Client: A proline sits in a loop at the binding site of this Streptomyces dehydrogenase, with a strand surface nearby. How should a 65-residue minibinder meet it?

The target sequence is MSASSSGPVGSWTGTVSYDKQVDAYTANFADDGSVSMDTEKSSGSGNWTATESDAFHFTVREVFKGQQISPTGKTVAYIQIEVDARLSGSEFSGSGKATVYGTDGSVVYSTVAETTARRSG

The starting binder is QLVFPPSLSKEERERLENLLKEPSGFLYILFRGFLEELAKTPEGRKFAEAFRKRFREVVEERRKQ

Predicted complex (target, then binder):
């Protein structure tokens, strides 16, 4: 048997969906437990941990590249993303939660999110 | 064309209009709670549904481009 891979370590291209909306992202999982995630309008970083041999949990704090203001006038600080994911071959899928925080620390909105991703190299 | 409820301020209207210019999934999260509050009245409900429909149409058009 060959040496095993390091779970989700590596680069990924994926999509996240909520309420029929879909957004694309790229992500990089490092073997030190860090993760980065980038979309058209945001970038972020966070951490991941293995939960089973084929499963992992990750969290990312995404910050918009330009200032965003909610419809009620709250300045957005970041989106907290928390996902439980499962690996299958060169793909993973997962579900979790996205929570938008304002600069005053309040929750602007929170929703369930689903994601799938494929290794990109 | 969207008909904005008179209860929305000029600023709220402008922010909603700006979201339609370059929509993305992460931007969608910013207005869901606001639309749910508007939907507590019949007028706001009509607007919320129309806005969601328009948002999905714009996202779909961008995806096909």
């Amino acid at each position: 048997m060959s040496a095993s891979s390091s779970g989700p370590v590596g680069s990924w291209t994926g999509t996240v969906s909520y309420d029929k909306q879909v957004d694309a992202y790229t992500a990089n999982f490092a073997d030190d437990g860090s993760v980065s995630m980038d979309t058209e309008k945001s970038s972020g970083s966070g951490n991941w941990t293995a939960t089973e041999s084929d499963a992992f949990h990750f969290t990312v704090r995404e910050v918009f590249k330009g200032q965003q203001i909610s419809p009620t006038g709250k300045t957005v600080a970041y989106i907290q993303i928390e996902v439980d994911a499962r690996l299958s071959g060169s793909e993973f899928s997962g579900s979790g939660k996205a929570t938008v925080y304002g600069t005053d620390g309040s929750v602007v909105y929170s929703t369930v999110a689903e994601t799938t991703a494929r290794r990109s190299g | 064309q969207l008909v904005f409820p008179p209860s929305l301020s000029k600023e709220e209207r402008e922010r909603l209009e700006n979201l339609l210019k370059e929509p993305s999934g992460f931007l969608y999260i910013l207005f869901r709670g606001f639309l749910e509050e508007l939907a507590k009245t019949p007028e706001g409900r009509k607007f919320a549904e129309a806005f969601r429909k328009r948002f999905r149409e714009v996202v779909e058009e961008r995806r096909k481009q």

Consultant: All structures here, and all verdicts on whether an edit strengthens, weakens or maintains binding, come from computation rather than measurement. Each variant is compared with the baseline, the best design so far. The starting binder has no reliably predicted pose.

Client: What does E22N+L27E do?

Consultant: It is computed to be favorable and becomes the baseline. A pose emerges around target Lys41, which hydrogen-bonds with the backbone of binder loop residue Asn22 and forms a salt bridge with Glu27 in helix 2. An acid suits that lysine as leucine cannot, though either edit could explain the gain.

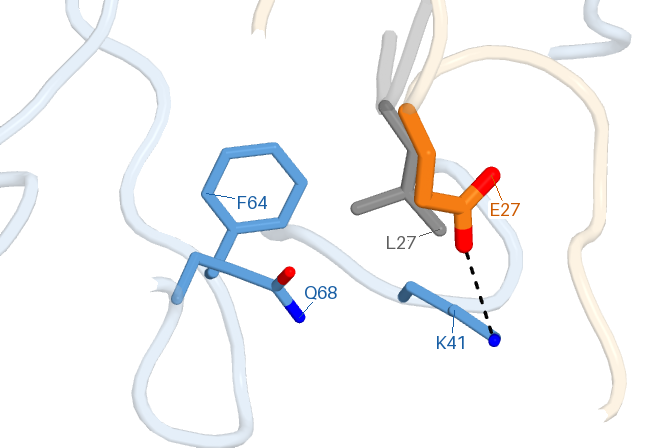
L27E near target Lys41, Phe64 and Gln68, with the old side chain gray, the new one orange and target residues blue. In every panel, a dashed line is a polar contact in that particular model; only those that persist from model to model count as bonds in the text.

Client: And R32E+E36K, in helix 2?

Consultant: This charge swap is computed to be strongly favorable, and it carries forward. Arg32 touches target Asp19 and hydrogen-bonds to Tyr109 and Thr111, whereas Glu32 simply rests against Tyr109. Lys36 keeps the hydrogen bond Glu36 makes to that tyrosine. Binder Phe26 shifts from target Tyr18 to Lys41 and Gln68. These contacts don't readily explain so large a gain.

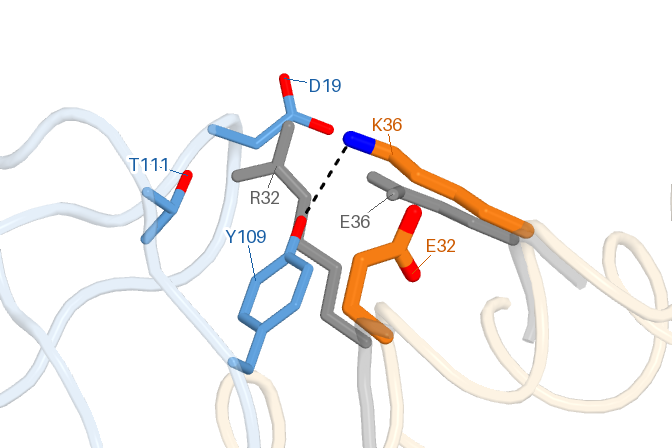
R32E+E36K beside target Asp19, Tyr109 and Thr111.

Client: What about R63N, in helix 3?

Consultant: That is computed to be strongly unfavorable. Arg63 hydrogen-bonds to the backbone of target Val22, while Asn63 finds no lasting partner, probably because it is too short. Binder Phe26 also leaves target Lys41 and Gln68.

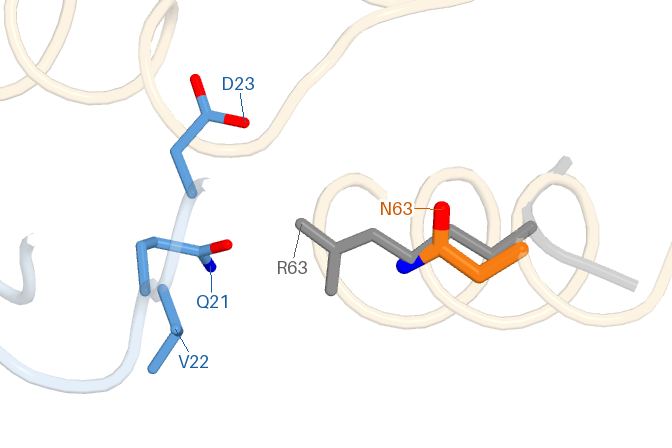
R63N near target Gln21, Val22 and Asp23.

Client: How does R56T+R63Y fare?

Consultant: The pair is computed to be very unfavorable, with no dependable pose. In helix 3, Arg56 only grazes target Gln21, so losing Arg63's hydrogen bond is the likelier cause, consistent with R63N.

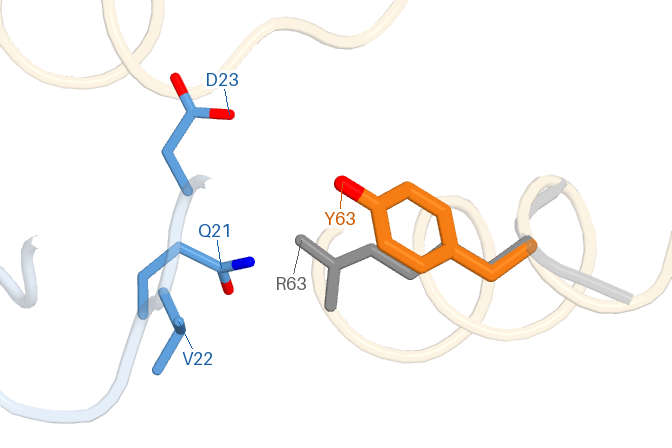
R63Y, laid onto the earlier design's pose, near target Gln21, Val22 and Asp23.

Client: What happens with S24Y+K36A+F55Y?

Consultant: Together they are computed to be highly unfavorable, and the pose becomes uncertain. In the baseline, loop residue Ser24 lies against target Lys41, Lys36 bonds to Tyr109, and Phe55 in helix 3 touches Gln21. Tyrosine may crowd the loop and alanine cannot make that bond, but the effects are inseparable.

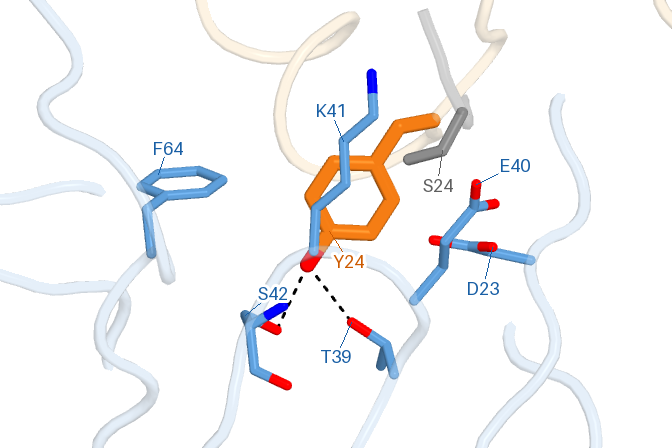
S24Y near target Asp23, Glu40, Lys41 and Phe64.

Client: And R15P+N22H?

Consultant: It is computed to be strongly unfavorable, leaving no trustworthy pose. Arg15 in helix 1 hydrogen-bonds to the backbone of target Pro71 and lies against Pro71 and Gly73. Proline cannot donate that bond and tends to disrupt helices. Replacing Asn22, beside target Lys41, may also contribute.

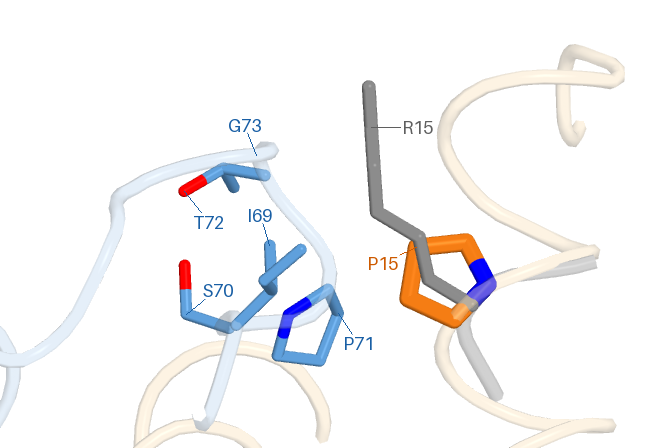
R15P, laid onto the earlier design's pose, beside target Ser70, Pro71 and Gly73.

Client: What about F26L+L30V, in helix 2?

Consultant: Those edits are computed to be very unfavorable. Phe26 touches target Lys41, Phe64 and Gln68; Leu26 meets Tyr18, Glu62, Phe64 and Ile79. Position 30 moves from target Gln68 to Phe64, Ile79 and Val100. These look like good hydrophobic matches, but binder Leu16 and Leu19 come off target Pro71, which may outweigh them.

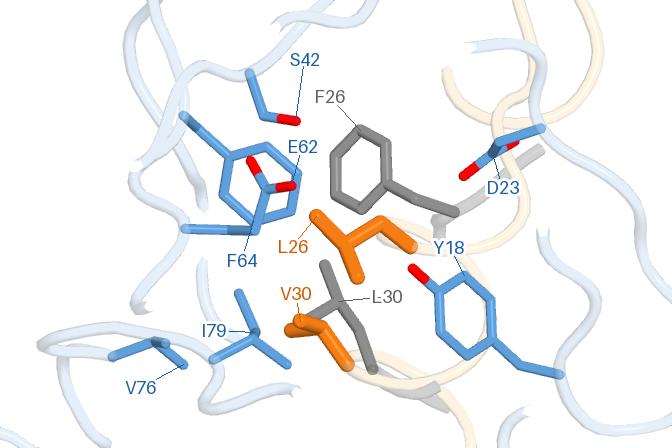
F26L+L30V among target Tyr18, Phe64, Val76 and Ile79.

Client: How about Y28F+L30F+R56E?

Consultant: The combination is computed to be highly unfavorable and has no reliable pose. Tyr28 in helix 2 contacts target Tyr18, Asp19 and Gln21, and phenylalanine lacks its hydroxyl for bonding to Asp19. Extra bulk at 30, by target Gln68, or the charge reversal at 56 could also matter.

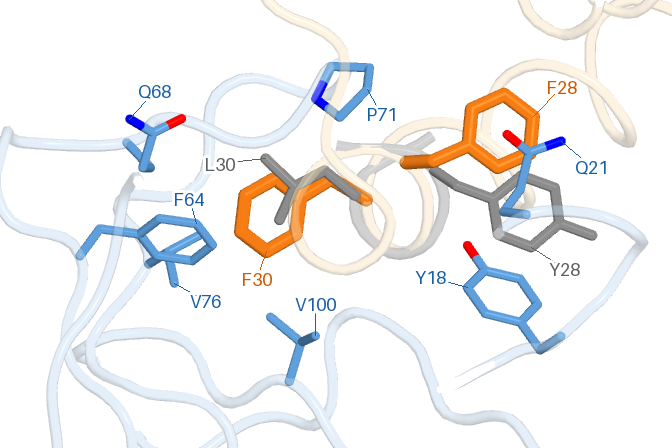
L30F+Y28F near target Tyr18, Gln21, Phe64 and Gln68.

Client: What does E32I do?

Consultant: Alone, it is computed to be strongly unfavorable. Ile32 keeps glutamate's contact with target Tyr109 and adds Tyr18 and Asp19, yet binder Leu16 and Leu19 lose Pro71. Better local packing seems to come with a poorer overall fit.

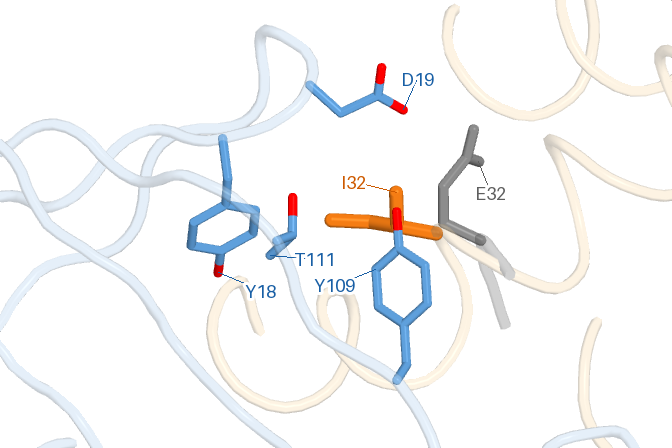
E32I beside target Tyr18, Asp19, Tyr109 and Thr111.

Client: And L19M+I29G?

Consultant: This variant is computed to be very unfavorable, with no clear pose. Leu19 in helix 1 rests on target Pro71, and Ile29 in helix 2 covers Tyr18, Ile79 and Val100. Glycine would leave that hydrophobic patch bare and loosen the helix, though methionine may share the blame.

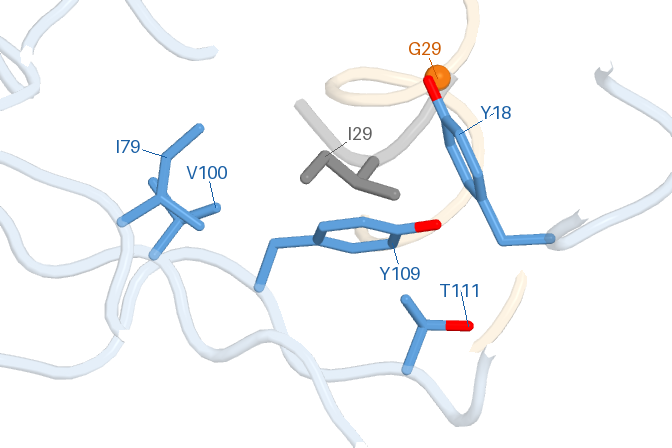
I29G near target Tyr18, Ile79 and Val100.

Client: What about E32Q?

Consultant: It is computed to be strongly unfavorable, and no reliable pose remains. Glutamine is nearly glutamate's shape, so this result and E32I suggest the charge matters. Glu32's contact with target Tyr109 doesn't explain why, especially with the like-charged Asp19 nearby.

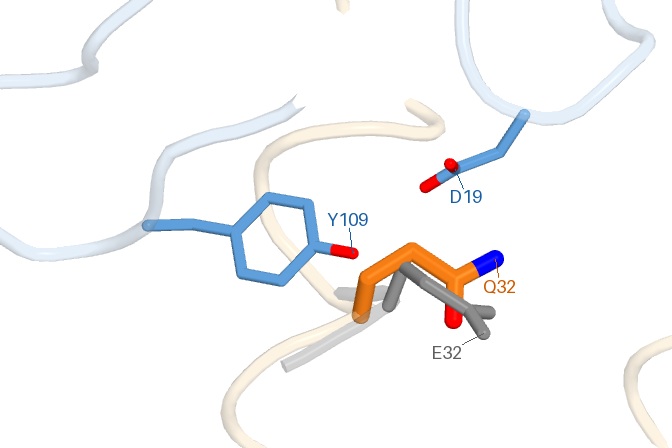
E32Q beside target Asp19 and Tyr109.

Client: How does E27I+R56K fare?

Consultant: The two are computed to be highly unfavorable. Ile27 touches target Lys41, Phe64 and Gln68 but cannot form Glu27's salt bridge, and binder Leu16 and Leu19 leave Pro71. Lys56 skims target Gln21 just as arginine does, so the lost acid is the likelier cause.

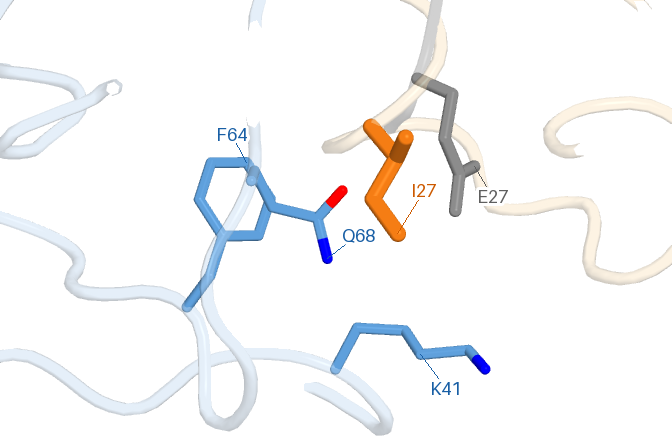
E27I near target Lys41, Phe64 and Gln68.

Client: And F26N+I29Y?

Consultant: That is computed to be very unfavorable, without a dependable pose. Asparagine puts a polar amide where Phe26 meets target Phe64, and tyrosine may be too large for Ile29's place by target Ile79. Either could be responsible.

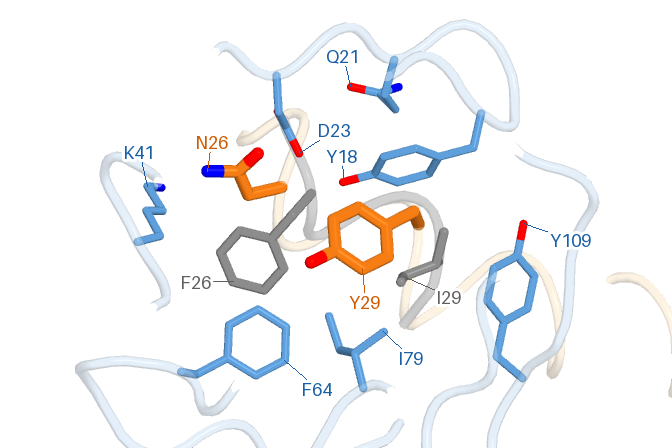
I29Y+F26N near target Tyr18, Lys41, Phe64 and Ile79.

Client: What happens with G25A+F31E?

Consultant: The edits are computed to be strongly unfavorable, and the pose is lost. Loop residue Gly25 brushes target Gln21 and Val22, perhaps leaving little room for a methyl group. Glutamate is also a poor substitute for Phe31, whose ring extends from helix 2 onto target Pro71.

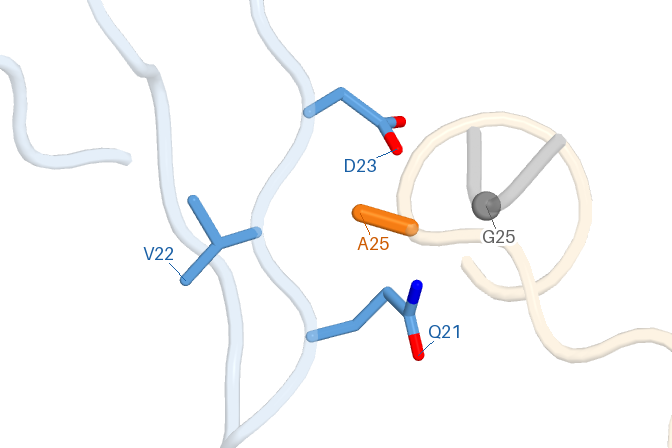
G25A beside target Gln21, Val22 and Asp23.

Client: What about I29F+V59I?

Consultant: It is computed to be highly unfavorable. Phe29 keeps target Tyr18 and Val100, but trades Ile79 for Ala98, Tyr109 and Thr111, while binder Phe26 leaves Lys41 and Gln68. Position 59 in helix 3 only grazes target Gln21 either way, so the larger ring probably displaces helix 2.

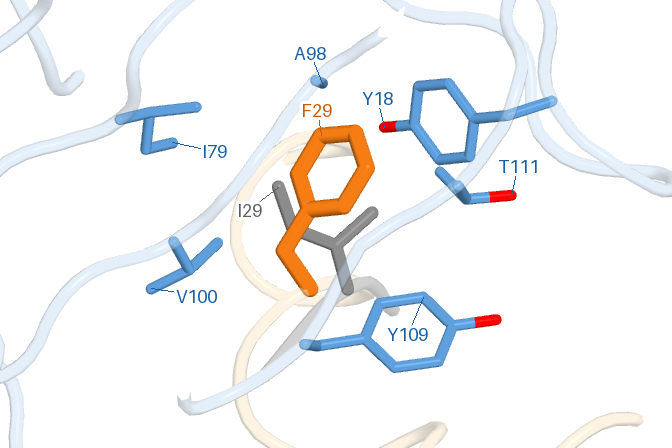
I29F among target Tyr18, Ile79, Val100 and Tyr109.

Client: And F26M?

Consultant: This edit is computed to be favorable and joins the baseline. Met26 keeps target Phe64 and exchanges Lys41 and Gln68 for Asp23, Thr39 and Ser42. Binder Leu30 gains target Phe64, and Ser24 gains Glu40. A flexible hydrophobic chain may let its neighbors settle better than a rigid ring does.

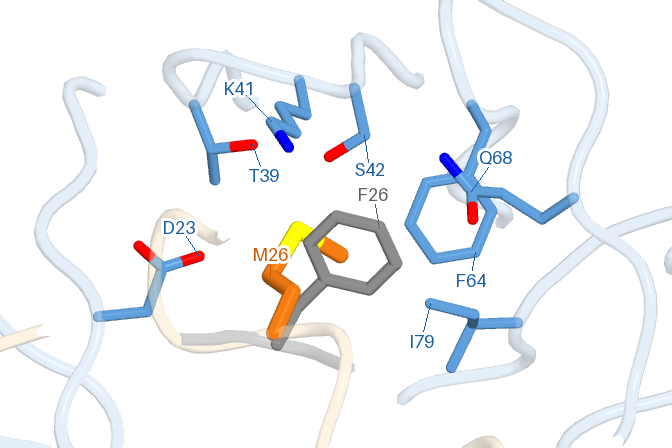
F26M near target Asp23, Thr39, Ser42 and Phe64.

Client: How about F34Y, in helix 2?

Consultant: The added hydroxyl is computed to be strongly unfavorable. Both rings touch target Pro71 and Thr72, but with tyrosine, binder Leu19 loses Pro71 and Ser24 loses Glu40. The hydroxyl may fit poorly enough to shift the binder.

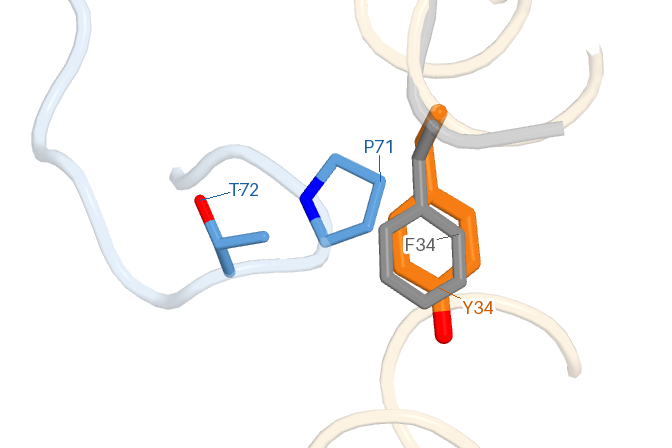
F34Y beside target Pro71 and Thr72.

Client: What does M26L+Y28R+I29L do?

Consultant: The trio is computed to be favorable and becomes the baseline. Leu26 keeps target Phe64, trades Thr39 and Ser42 for the more hydrophobic Tyr18 and Ile79, and makes a backbone hydrogen bond to Asp23. Arg28 gives up target Tyr18 but still touches Asp19 and Gln21, bonding to Asp19's backbone. Leu29 keeps target Tyr18 and Ile79, swapping Val100 for Tyr109. Binder Arg63 gains a salt bridge with target Asp23, and Glu32 no longer sits close to Asp19. No single edit can take the credit, and Leu26's earlier showing alongside Val30 suggests context matters.

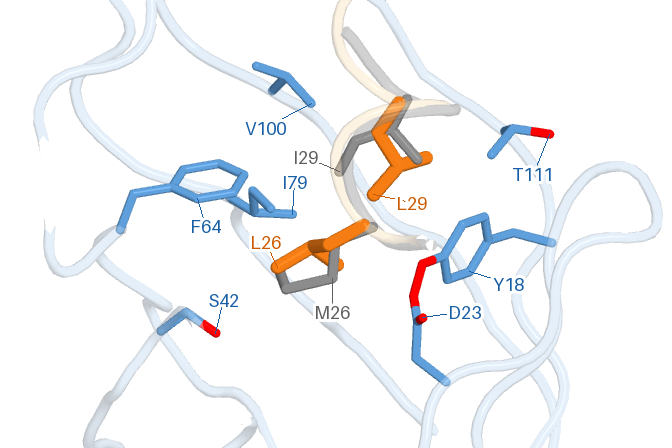
M26L+I29L among target Tyr18, Asp23, Phe64 and Ile79.

Client: And R15Q?

Consultant: It is computed to be very unfavorable, with no reliable pose. Glutamine can donate hydrogen bonds, but it is shorter and uncharged, so it probably cannot reproduce Arg15's hold on target Pro71 and Gly73.

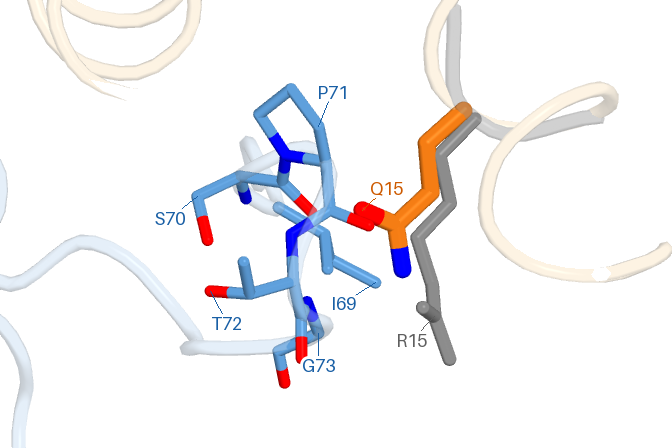
R15Q, laid onto the earlier design's pose, beside target Ser70, Pro71 and Gly73.

Client: Which design comes out best?

Consultant: The one carrying E22N+F26L+L27E+Y28R+I29L+R32E+E36K. It is computed to be far more favorable than the start, with a confidently predicted interface.

Its sequence is QLVFPPSLSKEERERLENLLKNPSGLERLLFEGFLKELAKTPEGRKFAEAFRKRFREVVEERRKQ

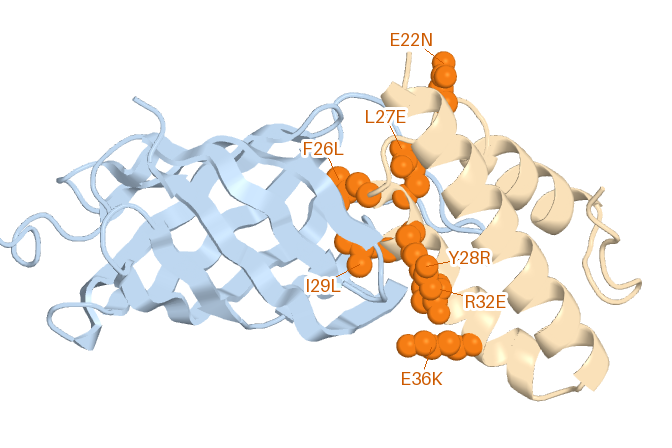
The final complex, with the target pale blue, the binder pale orange and side chains that differ from the start as orange spheres.

Client: So what does this target want from a binder?

Consultant: The predictions favor surrounding target Pro71 with binder Leu16, Leu19, Phe31 and Phe34, while Arg15 bonds to its backbone. They favor medium-sized aliphatic side chains at binder positions 26, 29 and 30, over the patch formed by target Tyr18, Phe64 and Ile79.

Around that core, they favor binder Glu27 opposite target Lys41, Arg28 and Lys36 by Asp19, Glu32 against Tyr109, and Arg63 reaching Val22 and Asp23. The best design also keeps small residues at loop positions 24 and 25.

Single edits argue against glutamine at 15, isoleucine or glutamine at 32, tyrosine at 34 and asparagine at 63. Combined edits suggest, less firmly, avoiding glycine or aromatic rings at 29 and keeping the acid at 27. Above all, the predictions disfavor extra packing on the target's strands when it costs the hold on Pro71.